# Side-chain replacements in a minibinder against a Janthinobacterium efflux protein

The target is the outer membrane efflux protein from Janthinobacterium sp. AD80.

Target sequence: MARAEQGTRADLASTLPRIANAQRTLALLEEQERKMAFVVRGGAIQYEAGRRNLQQIIQTRDTYFTIQQRRIDQQHRLTLAQMRHYALAGQLLAAFGLAQEEK

Starting binder sequence: MKKILKEVKKSADALPENDPVKKLAKELIKIVKKDISSVSDKELRRLLRKVRRQKRRKPKNQFAKFIISVAIEILSTILAKRS

Predicted complex (target, then binder):
């Protein structure tokens, strides 16, 4: 019994740094995505002006798409990490309390 | 928890209309928004069985994978608490 409780507390405690790391990684990816969106827009303007070739534009768009996919994946990872934390804390269903109260 | 349901809905919206995981996501959201106590164990186990069937197909779509993971966690937790 004591070992099982210690294992659960250790598992719960480990979720907090995992969430914090996921939040920081998500913030970095959101910033990269925002910066790359600006680069894509600027590149399109330069292409219309004849200052960039088509291959440069395609390469920039491919990078932007990759960053977007990583940001989406990181959002999913963060959501799952938060759910794991709530589940280990016994609070997952309480978090849904806005839907309905239990009798 | 509203954030979790928002992410589930966004992922479901990204799936094709005929994707079976999209329908499962809609069922999950409907159950969670209802009074959970009014949903029978039979209904919950039926949905969990459907979700596990989709997991066994090992879909590669990141949105389908996410929905399956969320559904299993939620449904398993509800059923465990009722035991």
């Amino acid at each position: 019994m004591a070992r099982a409780e210690q294992g659960t507390r250790a598992d719960l405690a480990s979720t907090l740094p995992r969430i914090a790391n996921a939040q920081r990684t998500l913030a970095l990816l959101e910033e990269q995505e925002r910066k790359m969106a600006f680069v894509v827009r600027g590149g399109a303007i330069q292409y219309e002006a004849g200052r960039r070739n088509l291959q440069q534009i395609i390469q920039t768009r491919d990078t932007y798409f990759t960053i977007q996919q990583r940001r989406i994946d990181q959002q999913h990872r963060l959501t799952l990490a938060q759910m794991r934390h709530y589940a280990l804390a016994g609070q997952l269903l309480a978090a849904f309390g806005l839907a309905q109260e239990e009798k | 928890m509203k954030k979790i349901l928002k992410e589930v809905k966004k992922s479901a919206d990204a799936l094709p209309e005929n994707d079976p995981v999209k329908k499962l996501a809609k069922e999950l959201i409907k159950i969670v928004k209802k009074d959970i106590s009014s949903v029978s164990d039979k209904e919950l186990r039926r949905l969990l069985r459907k979700v596990r069937r989709q997991k066994r197909r090992k879909p590669k779509n990141q949105f389908a994978k996410f929905i399956i993971s969320v559904a299993i966690e939620i449904l398993s937790t509800i059923l465990a608490k009722r035991s």

All structures and binding outcomes described here are computed, and none is measured.

## Helix 4 and the ends of the binder

The first candidate combines the binder replacements Ile36→Val and Phe63→Leu. Ile36, in a loop, only grazes target Gln100, while Phe63, on helix 4, rests against target Ile72 and His76. With this pair, predicted binding goes down.

Val36 brushes target Leu98, and Leu63 hardly reaches target His76. Binder Glu7 gains a hydrogen bond to target Thr79, but binder Ser11 loses its bond to target His76, and binder Phe66 leaves target Leu80. Loss of the ring at position 63 is a plausible cause, although the replacements are not separated.

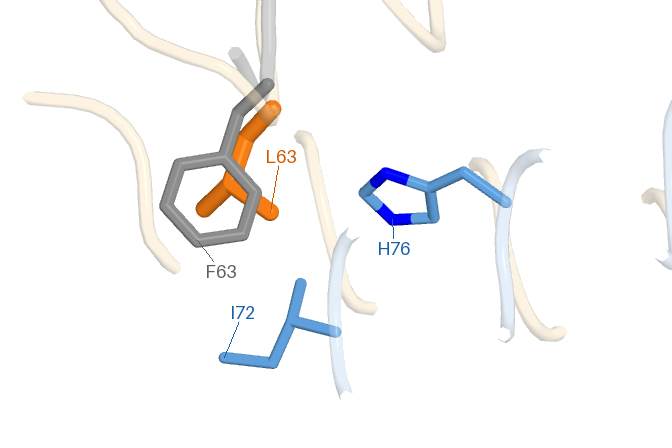
Phe63→Leu is shown with the old side chain in gray, the new one in orange, and target Ile72 and His76 in blue. These views use one predicted model apiece and draw its polar contacts as dashes; a bond that most other predictions lack is treated as absent in the text.

Glu73→Val, again made on the starting binder, changes a helix 4 residue lying against target Met83. The predicted effect is neutral for binding. Valine keeps that contact, which suggests that the methionine needs only a nonpolar surface here, and the carbons of glutamate already supply one. The starting binder remains the current lead.

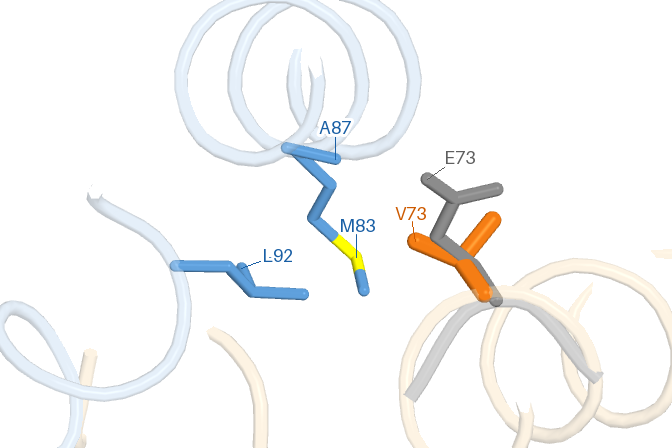
Glu73→Val is shown beside target Met83, Ala87 and Leu92.

Met1→Leu and Lys81→Phe alter opposite ends of the binder chain. Met1 contacts target Leu92, Ala95 and Phe96, and Lys81 lies against target Leu93. When introduced together, they are predicted to impair binding severely. No reliable bound arrangement emerges, so contacts cannot explain the loss or assign it to either replacement. Hydrophobicity alone does not appear to ensure a fit to this nonpolar patch.

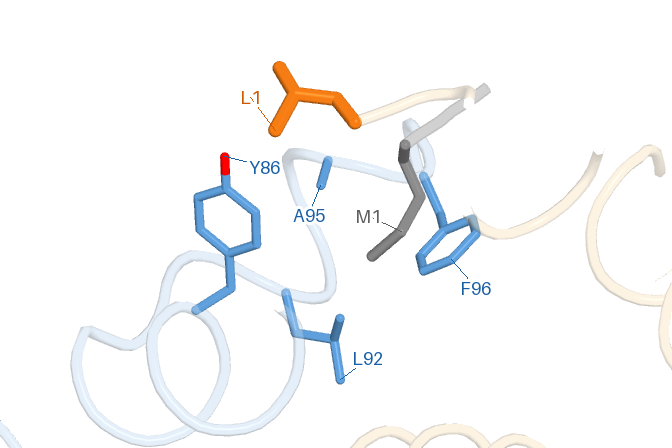
Met1→Leu is shown with target Tyr86, Leu92, Ala95 and Phe96.

Phe63→Lys exchanges the binder ring that meets target Ile72 and His76 for a flexible, charged chain. When it is modeled, the complex is destabilized. Lys63 makes no persistent target contact, and a new hydrogen bond from binder Glu7 to target Thr79 does not compensate. Like leucine, lysine probably lacks the flat face that suits this site.

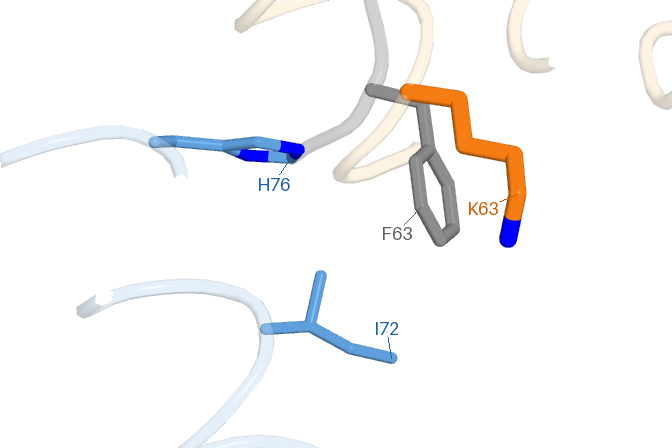
Phe63→Lys is shown near target Ile72 and His76.

The next candidate carries Ile4→Asp and Phe66→Gln. Binder Ile4, on helix 1, touches target Thr79 and Met83, and binder Phe66, on helix 4, covers target His76, Thr79 and Leu80. Computed binding falls sharply, and the binder cannot be placed with confidence. Both replacements put polar groups where hydrocarbon meets the target. Burying them would probably be costly, but their separate shares are unknown.

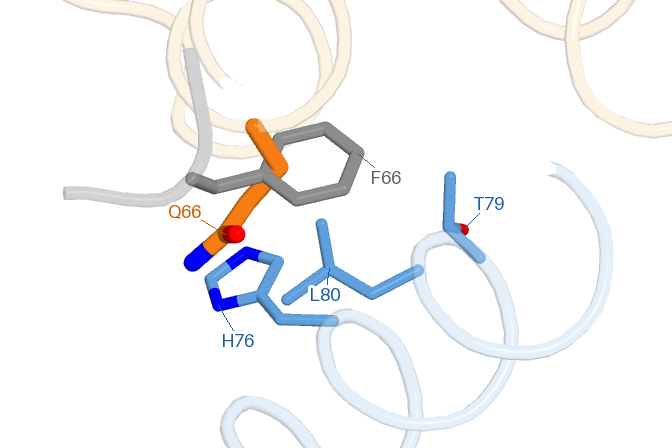
Phe66→Gln is shown with target His76, Thr79 and Leu80.

Phe66→Tyr adds a hydroxyl to the binder ring that sits on target His76, Thr79 and Leu80. The modeled effect is unfavorable for binding. Tyrosine retains those contacts, but the hydrogen bond between binder Ser11 and target His76 disappears. The hydroxyl may disturb the arrangement around the histidine, which would imply little tolerance for extra bulk or polarity.

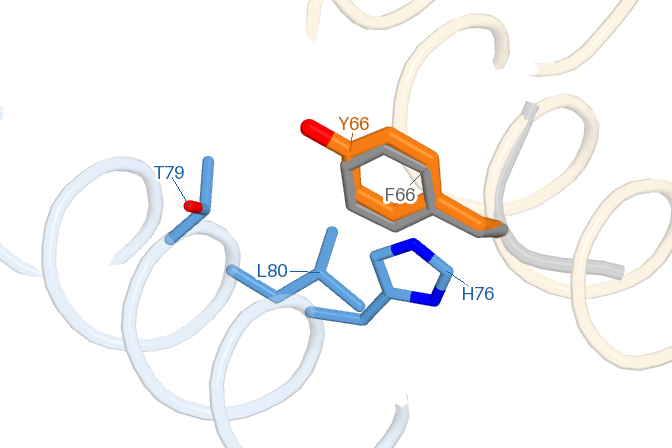
Phe66→Tyr is shown against target His76, Thr79 and Leu80.

Phe63→Val and Phe66→Asn replace neighboring binder rings that together span target Ile72, His76, Thr79 and Leu80. In this binder, the pair is expected to weaken binding greatly. There is no dependable model of the complex to inspect. A reasonable inference is that two smaller side chains, one of them polar, leave too little surface to cover the target helix.

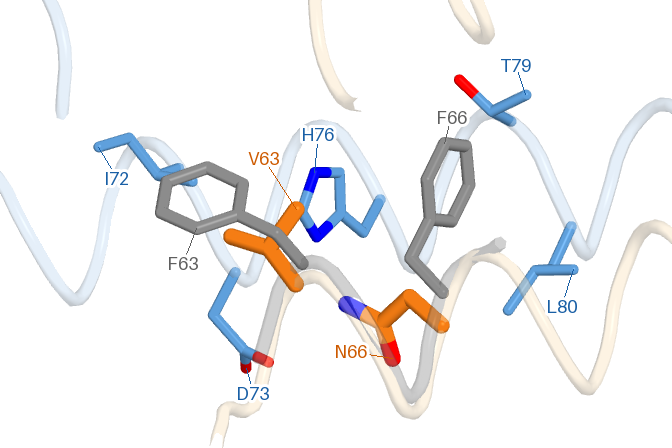
Phe66→Asn and Phe63→Val are laid onto the earlier design's pose, with target Ile72, Asp73, His76, Thr79 and Leu80.

Phe63→His puts a smaller, more polar ring in place of the one contacting target Ile72 and His76. When this replacement is modeled, the complex is stabilized, and the candidate becomes the current lead.

Binder His63 lies against target His76 but no longer against target Ile72, so added packing does not explain the gain. Set beside the leucine, lysine and valine candidates, the result suggests that a planar ring matters more here than hydrophobicity.

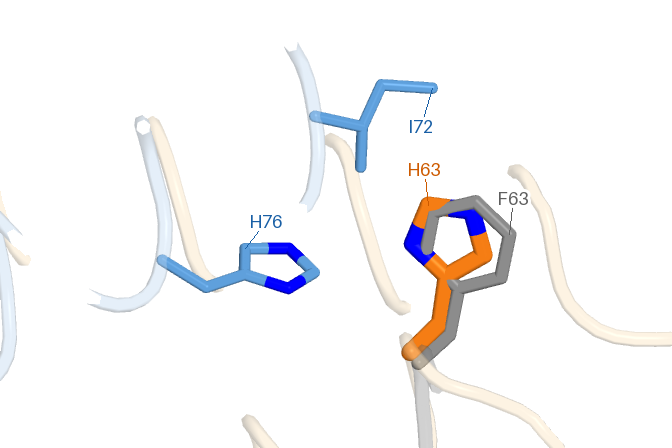
Phe63→His is shown beside target Ile72 and His76.

## Helix 1 and the rim of the interface

Ile4→Val and Ile36→Val each trim a carbon from the binder. In the current lead, Ile4 meets target Thr79, Met83 and Phe96, while Ile36 just reaches target Leu98. Predicted binding goes up, and both replacements are carried forward with His63.

Val4 keeps the same partners, and Val36 settles onto target Leu98. Binder Met1 gains target Met83, and binder Glu7 both touches and hydrogen-bonds to target Thr79. Binder His63 and Lys81 loosen from target His76 and Leu93, respectively. The smaller side chains may let helix 1 sit closer, but neither can be credited alone.

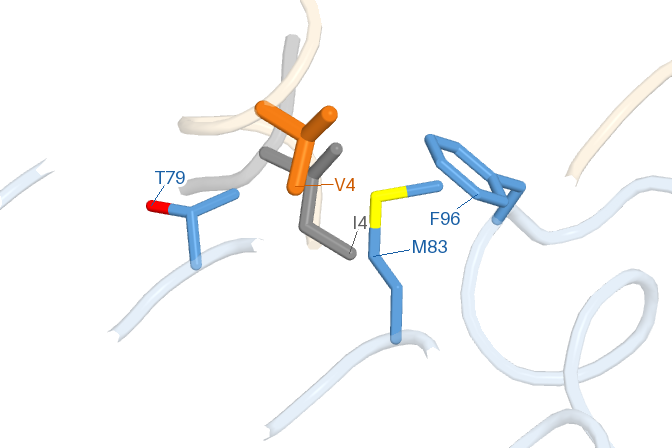
Ile4→Val is shown with target Thr79, Met83 and Phe96.

Lys81→His changes a binder residue near the end of helix 4 that now only skims target Leu93. The computed effect is unfavorable for binding. His81 makes fuller contact with that leucine, yet binder Met1 loses target Met83, and binder Glu7 loses its packing and hydrogen bond with target Thr79. A closer fit at this edge may come at the expense of helix 1.

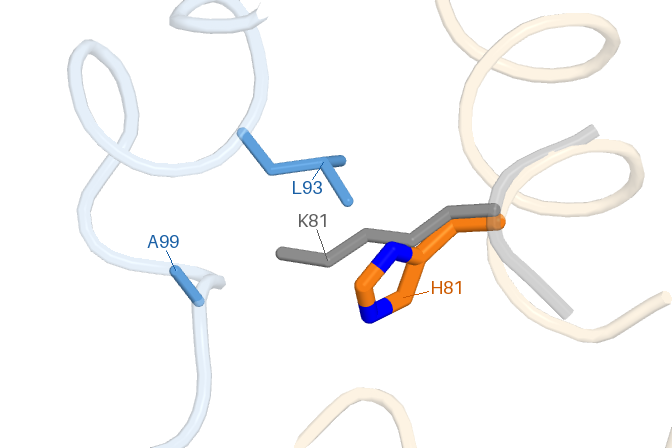
Lys81→His is shown near target Leu93 and Ala99.

Glu7→Leu removes the helix 1 side chain that lies against target Thr79 and hydrogen-bonds to it. When introduced into the current lead, it has essentially no effect on predicted binding and is not kept. Leu7 instead contacts target Gln75 and His76, and binder Lys81 regains its packing with target Leu93. The new contacts probably offset the lost ones.

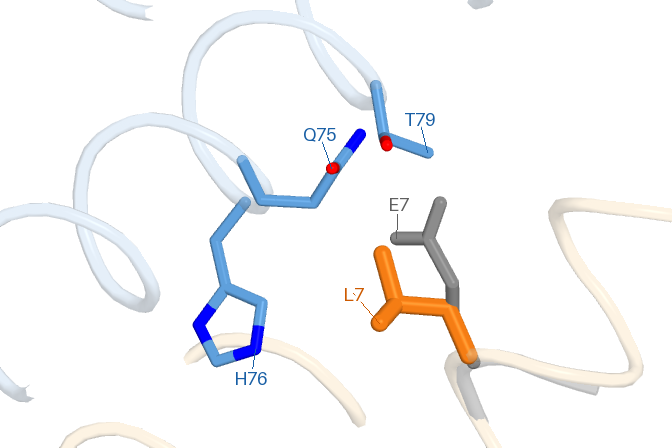
Glu7→Leu is shown with target Gln75, His76 and Thr79.

Ser11→Thr and Gln62→Val alter two polar binder residues. Ser11 hydrogen-bonds to target His76. Gln62, in the current lead, rests on target Ile72 and hydrogen-bonds to target Gln69 and the backbone of target Asp73. When the pair is modeled, the complex is strongly destabilized.

Thr11 and Val62 make only glancing contacts, and a salt bridge between binder Glu73 and target Arg84 is lost. Both new side chains branch close to the backbone. Threonine may therefore orient its hydroxyl differently, while valine lacks the reach of glutamine. Either could account for the decline.

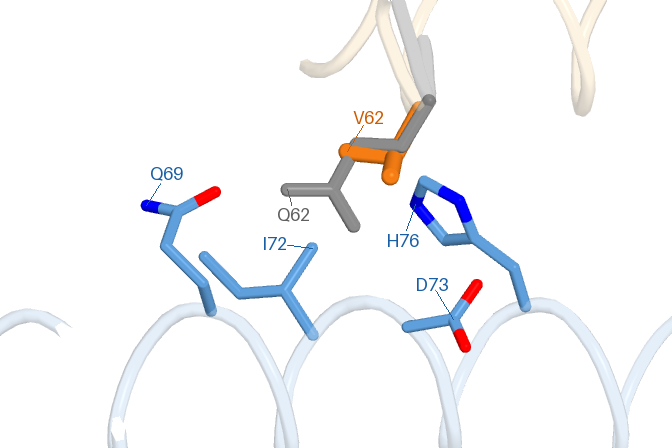
Gln62→Val is shown with target Gln69, Ile72, Asp73 and His76.

## The hydrophobic center

Val4→Leu and Phe66→Met reshape the middle of the binder's contact surface while keeping it nonpolar. Val4 touches target Thr79, Met83 and Phe96, and Phe66 covers target His76, Thr79 and Leu80. With these replacements, modeled binding goes down.

The binder shifts on the target. Leu4 trades target Thr79 for Ala95, with which it also forms a backbone hydrogen bond, and Met66 no longer reaches target Leu80. Binder Val8 and Leu28 gain target Phe96, while binder Met1 loses target Met83, Ala95 and Phe96. Side-chain shape seems to set how the binder sits, though the shift cannot be traced to one replacement.

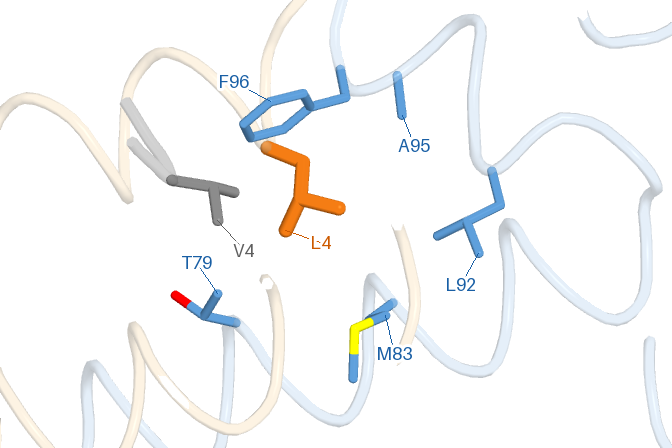
Val4→Leu is shown among target Thr79, Met83, Leu92, Ala95 and Phe96.

Leu5→Asp is paired with Phe66→Asn. Binder Leu5 leans on target Phe96, and binder Phe66 on target His76, Thr79 and Leu80. The predicted effect is highly unfavorable for binding, and no trustworthy placement is found. As in the other pairs that put an amide at position 66, lost nonpolar packing is a likely cause. Aspartate may also weaken helix 1, since it forms helices less readily than leucine.

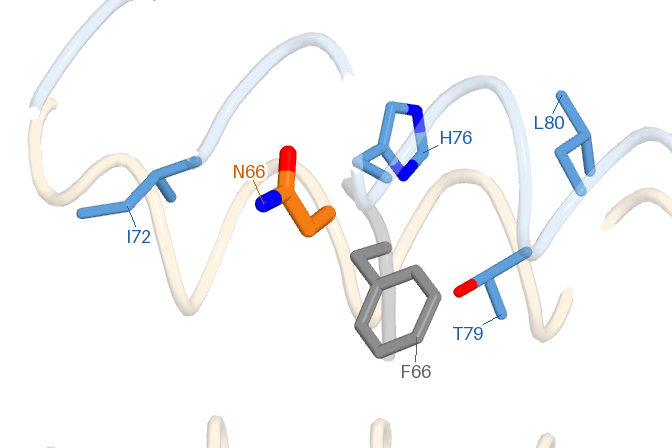
Phe66→Asn is shown with target Ile72, His76, Thr79 and Leu80.

## Polar positions around the center

Glu7→Val and Lys81→His replace two charged binder residues. Glu7 contacts and hydrogen-bonds to target Thr79, and Lys81 lightly touches target Leu93. Introduced together, they are predicted to impair binding.

Val7 meets target Gln75, and His81 has no lasting target partner. Binder Gln62 loses its bond to the backbone of target Asp73, and binder Glu73 its salt bridge to target Arg84. Because Lys81→His alone is also unfavorable, it plausibly contributes, while the role of valine is unresolved.

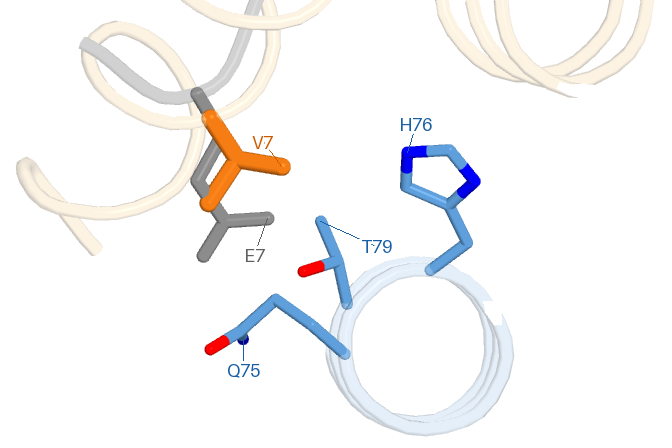
Glu7→Val is shown beside target Gln75, His76 and Thr79.

Gln62→Met is combined with Lys81→Asp. Binder Gln62 touches target Ile72 and hydrogen-bonds to target Gln69 and the Asp73 backbone, while binder Lys81 grazes target Leu93. In the model, the complex is stabilized. This candidate becomes the current lead, retaining Val4, Val36 and His63.

Met62 lies along target Gln69, Ile72 and Asp73, and Asp81 rests against target Leu93. The glutamine's hydrogen bonds thus appear dispensable. Methionine may substitute packing for them because it has the reach that valine lacks, but the gain belongs to the pair.

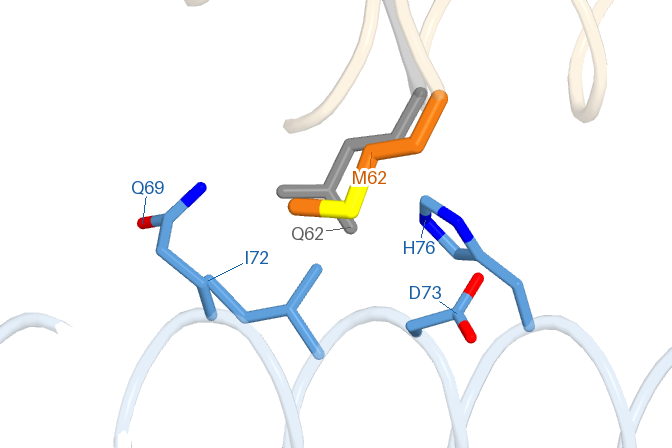
Gln62→Met is shown with target Gln69, Ile72, Asp73 and His76.

Glu7→Leu and Glu73→Ile make two acidic binder positions nonpolar. Glu7 now contacts target Gln75 and Thr79, hydrogen-bonding to the latter, and Glu73 lies on target Met83 and pairs with target Arg84. Predicted binding stays about level, and the current lead is retained.

Leu7 and Ile73 preserve the packing without the polar bonds, and binder Val4 regains contact with target Met83. Consistent with the earlier single replacements, nonpolar contact seems able to stand in for either glutamate.

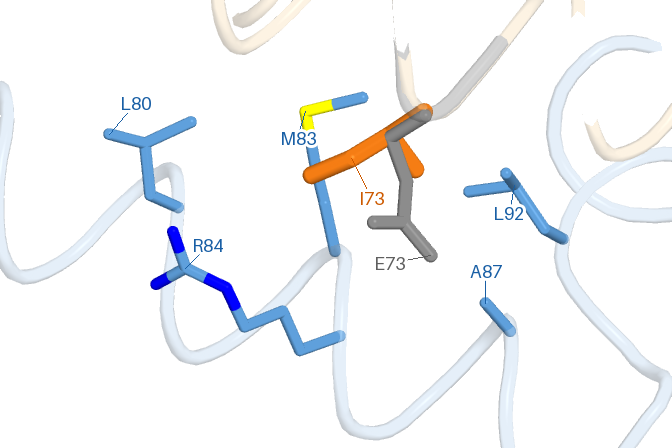
Glu73→Ile is shown with target Leu80, Met83, Arg84, Ala87 and Leu92.

Glu73→Ile is next paired with Asp81→His. Binder Glu73 engages target Met83 and Arg84, and binder Asp81 touches target Leu93. The computed effect is neutral for binding, and neither replacement is kept. Ile73 still meets target Met83, and His81 still meets target Leu93. The preserved packing may explain why losing the salt bridge has little net consequence.

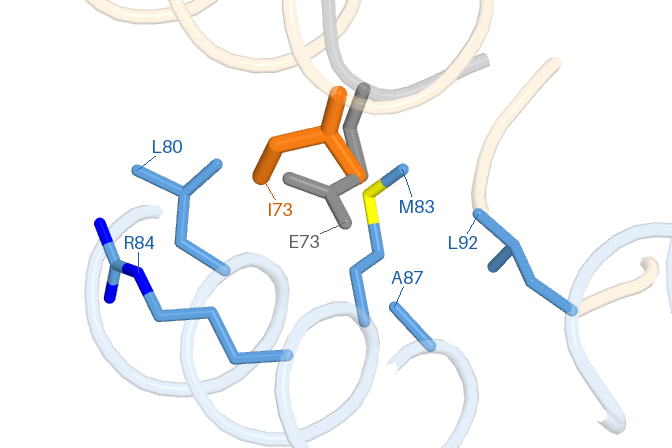
Glu73→Ile is shown near target Leu80, Met83, Arg84, Ala87 and Leu92.

Asp81→His alone changes the binder's contact with target Leu93 while leaving binder Glu73 in place. When introduced into the current lead, it is predicted to impair binding. His81 keeps the leucine contact and binder Val4 gains target Met83, so the contacts do not explain the decline. The contrast with the preceding candidate suggests that the cost of histidine depends on the residue at binder position 73.

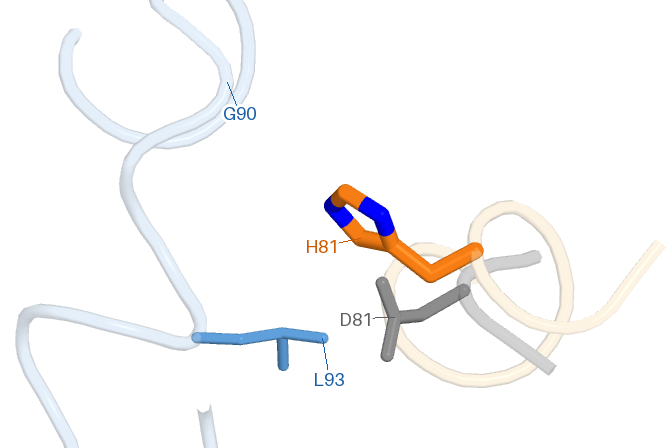
Asp81→His is shown beside target Gly90 and Leu93.

## The interface as a whole

The best design overall carries Ile4→Val, Ile36→Val, Gln62→Met, Phe63→His and Lys81→Asp. Its predicted binding is far better than that of the starting binder, and its interface is modeled with confidence.

Final binder sequence: MKKVLKEVKKSADALPENDPVKKLAKELIKIVKKDVSSVSDKELRRLLRKVRRQKRRKPKNMHAKFIISVAIEILSTILADRS

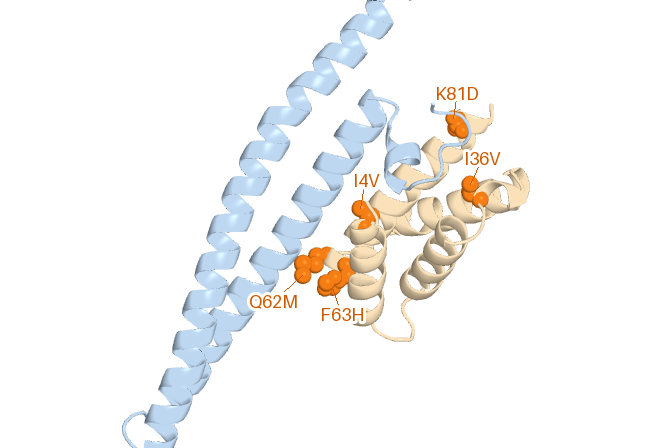
The final complex is shown with the target in pale blue, the binder in pale orange, and the side chains that differ from the start as orange spheres.

The predictions favor a closely fitted nonpolar center. Binder Phe66 covers target His76, Thr79 and Leu80, and every candidate that replaces it fares worse, even with tyrosine. Binder Met1, Val4, Leu5 and Ile74 gather around target Phe96, while binder Val70 and Thr77 extend the surface over target Met83, Leu92 and Leu93. Positions 70, 74 and 77 are untested, so their importance is inferred from contacts alone. Valines at binder positions 4 and 36 are favored as a pair.

Toward target Gln69 and His76, the predictions favor a long, unbranched side chain at binder position 62 and a ring at 63, preferably histidine, although it makes no firm target contact in the final design. Binder Ser11 appears worth keeping for its hydrogen bond to target His76. Elsewhere the rim is more tolerant: binder position 7 accepts glutamate or leucine, and 73 accepts glutamate, valine or isoleucine. Aspartate at 81 is favored in combination with Met62.

The predictions disfavor polar or charged groups in the binder's nonpolar center, nonaromatic residues at 63, and histidine at 81 unless Ile73 accompanies it. They also weigh heavily against Thr11 with Val62, and against Leu1 with Phe81.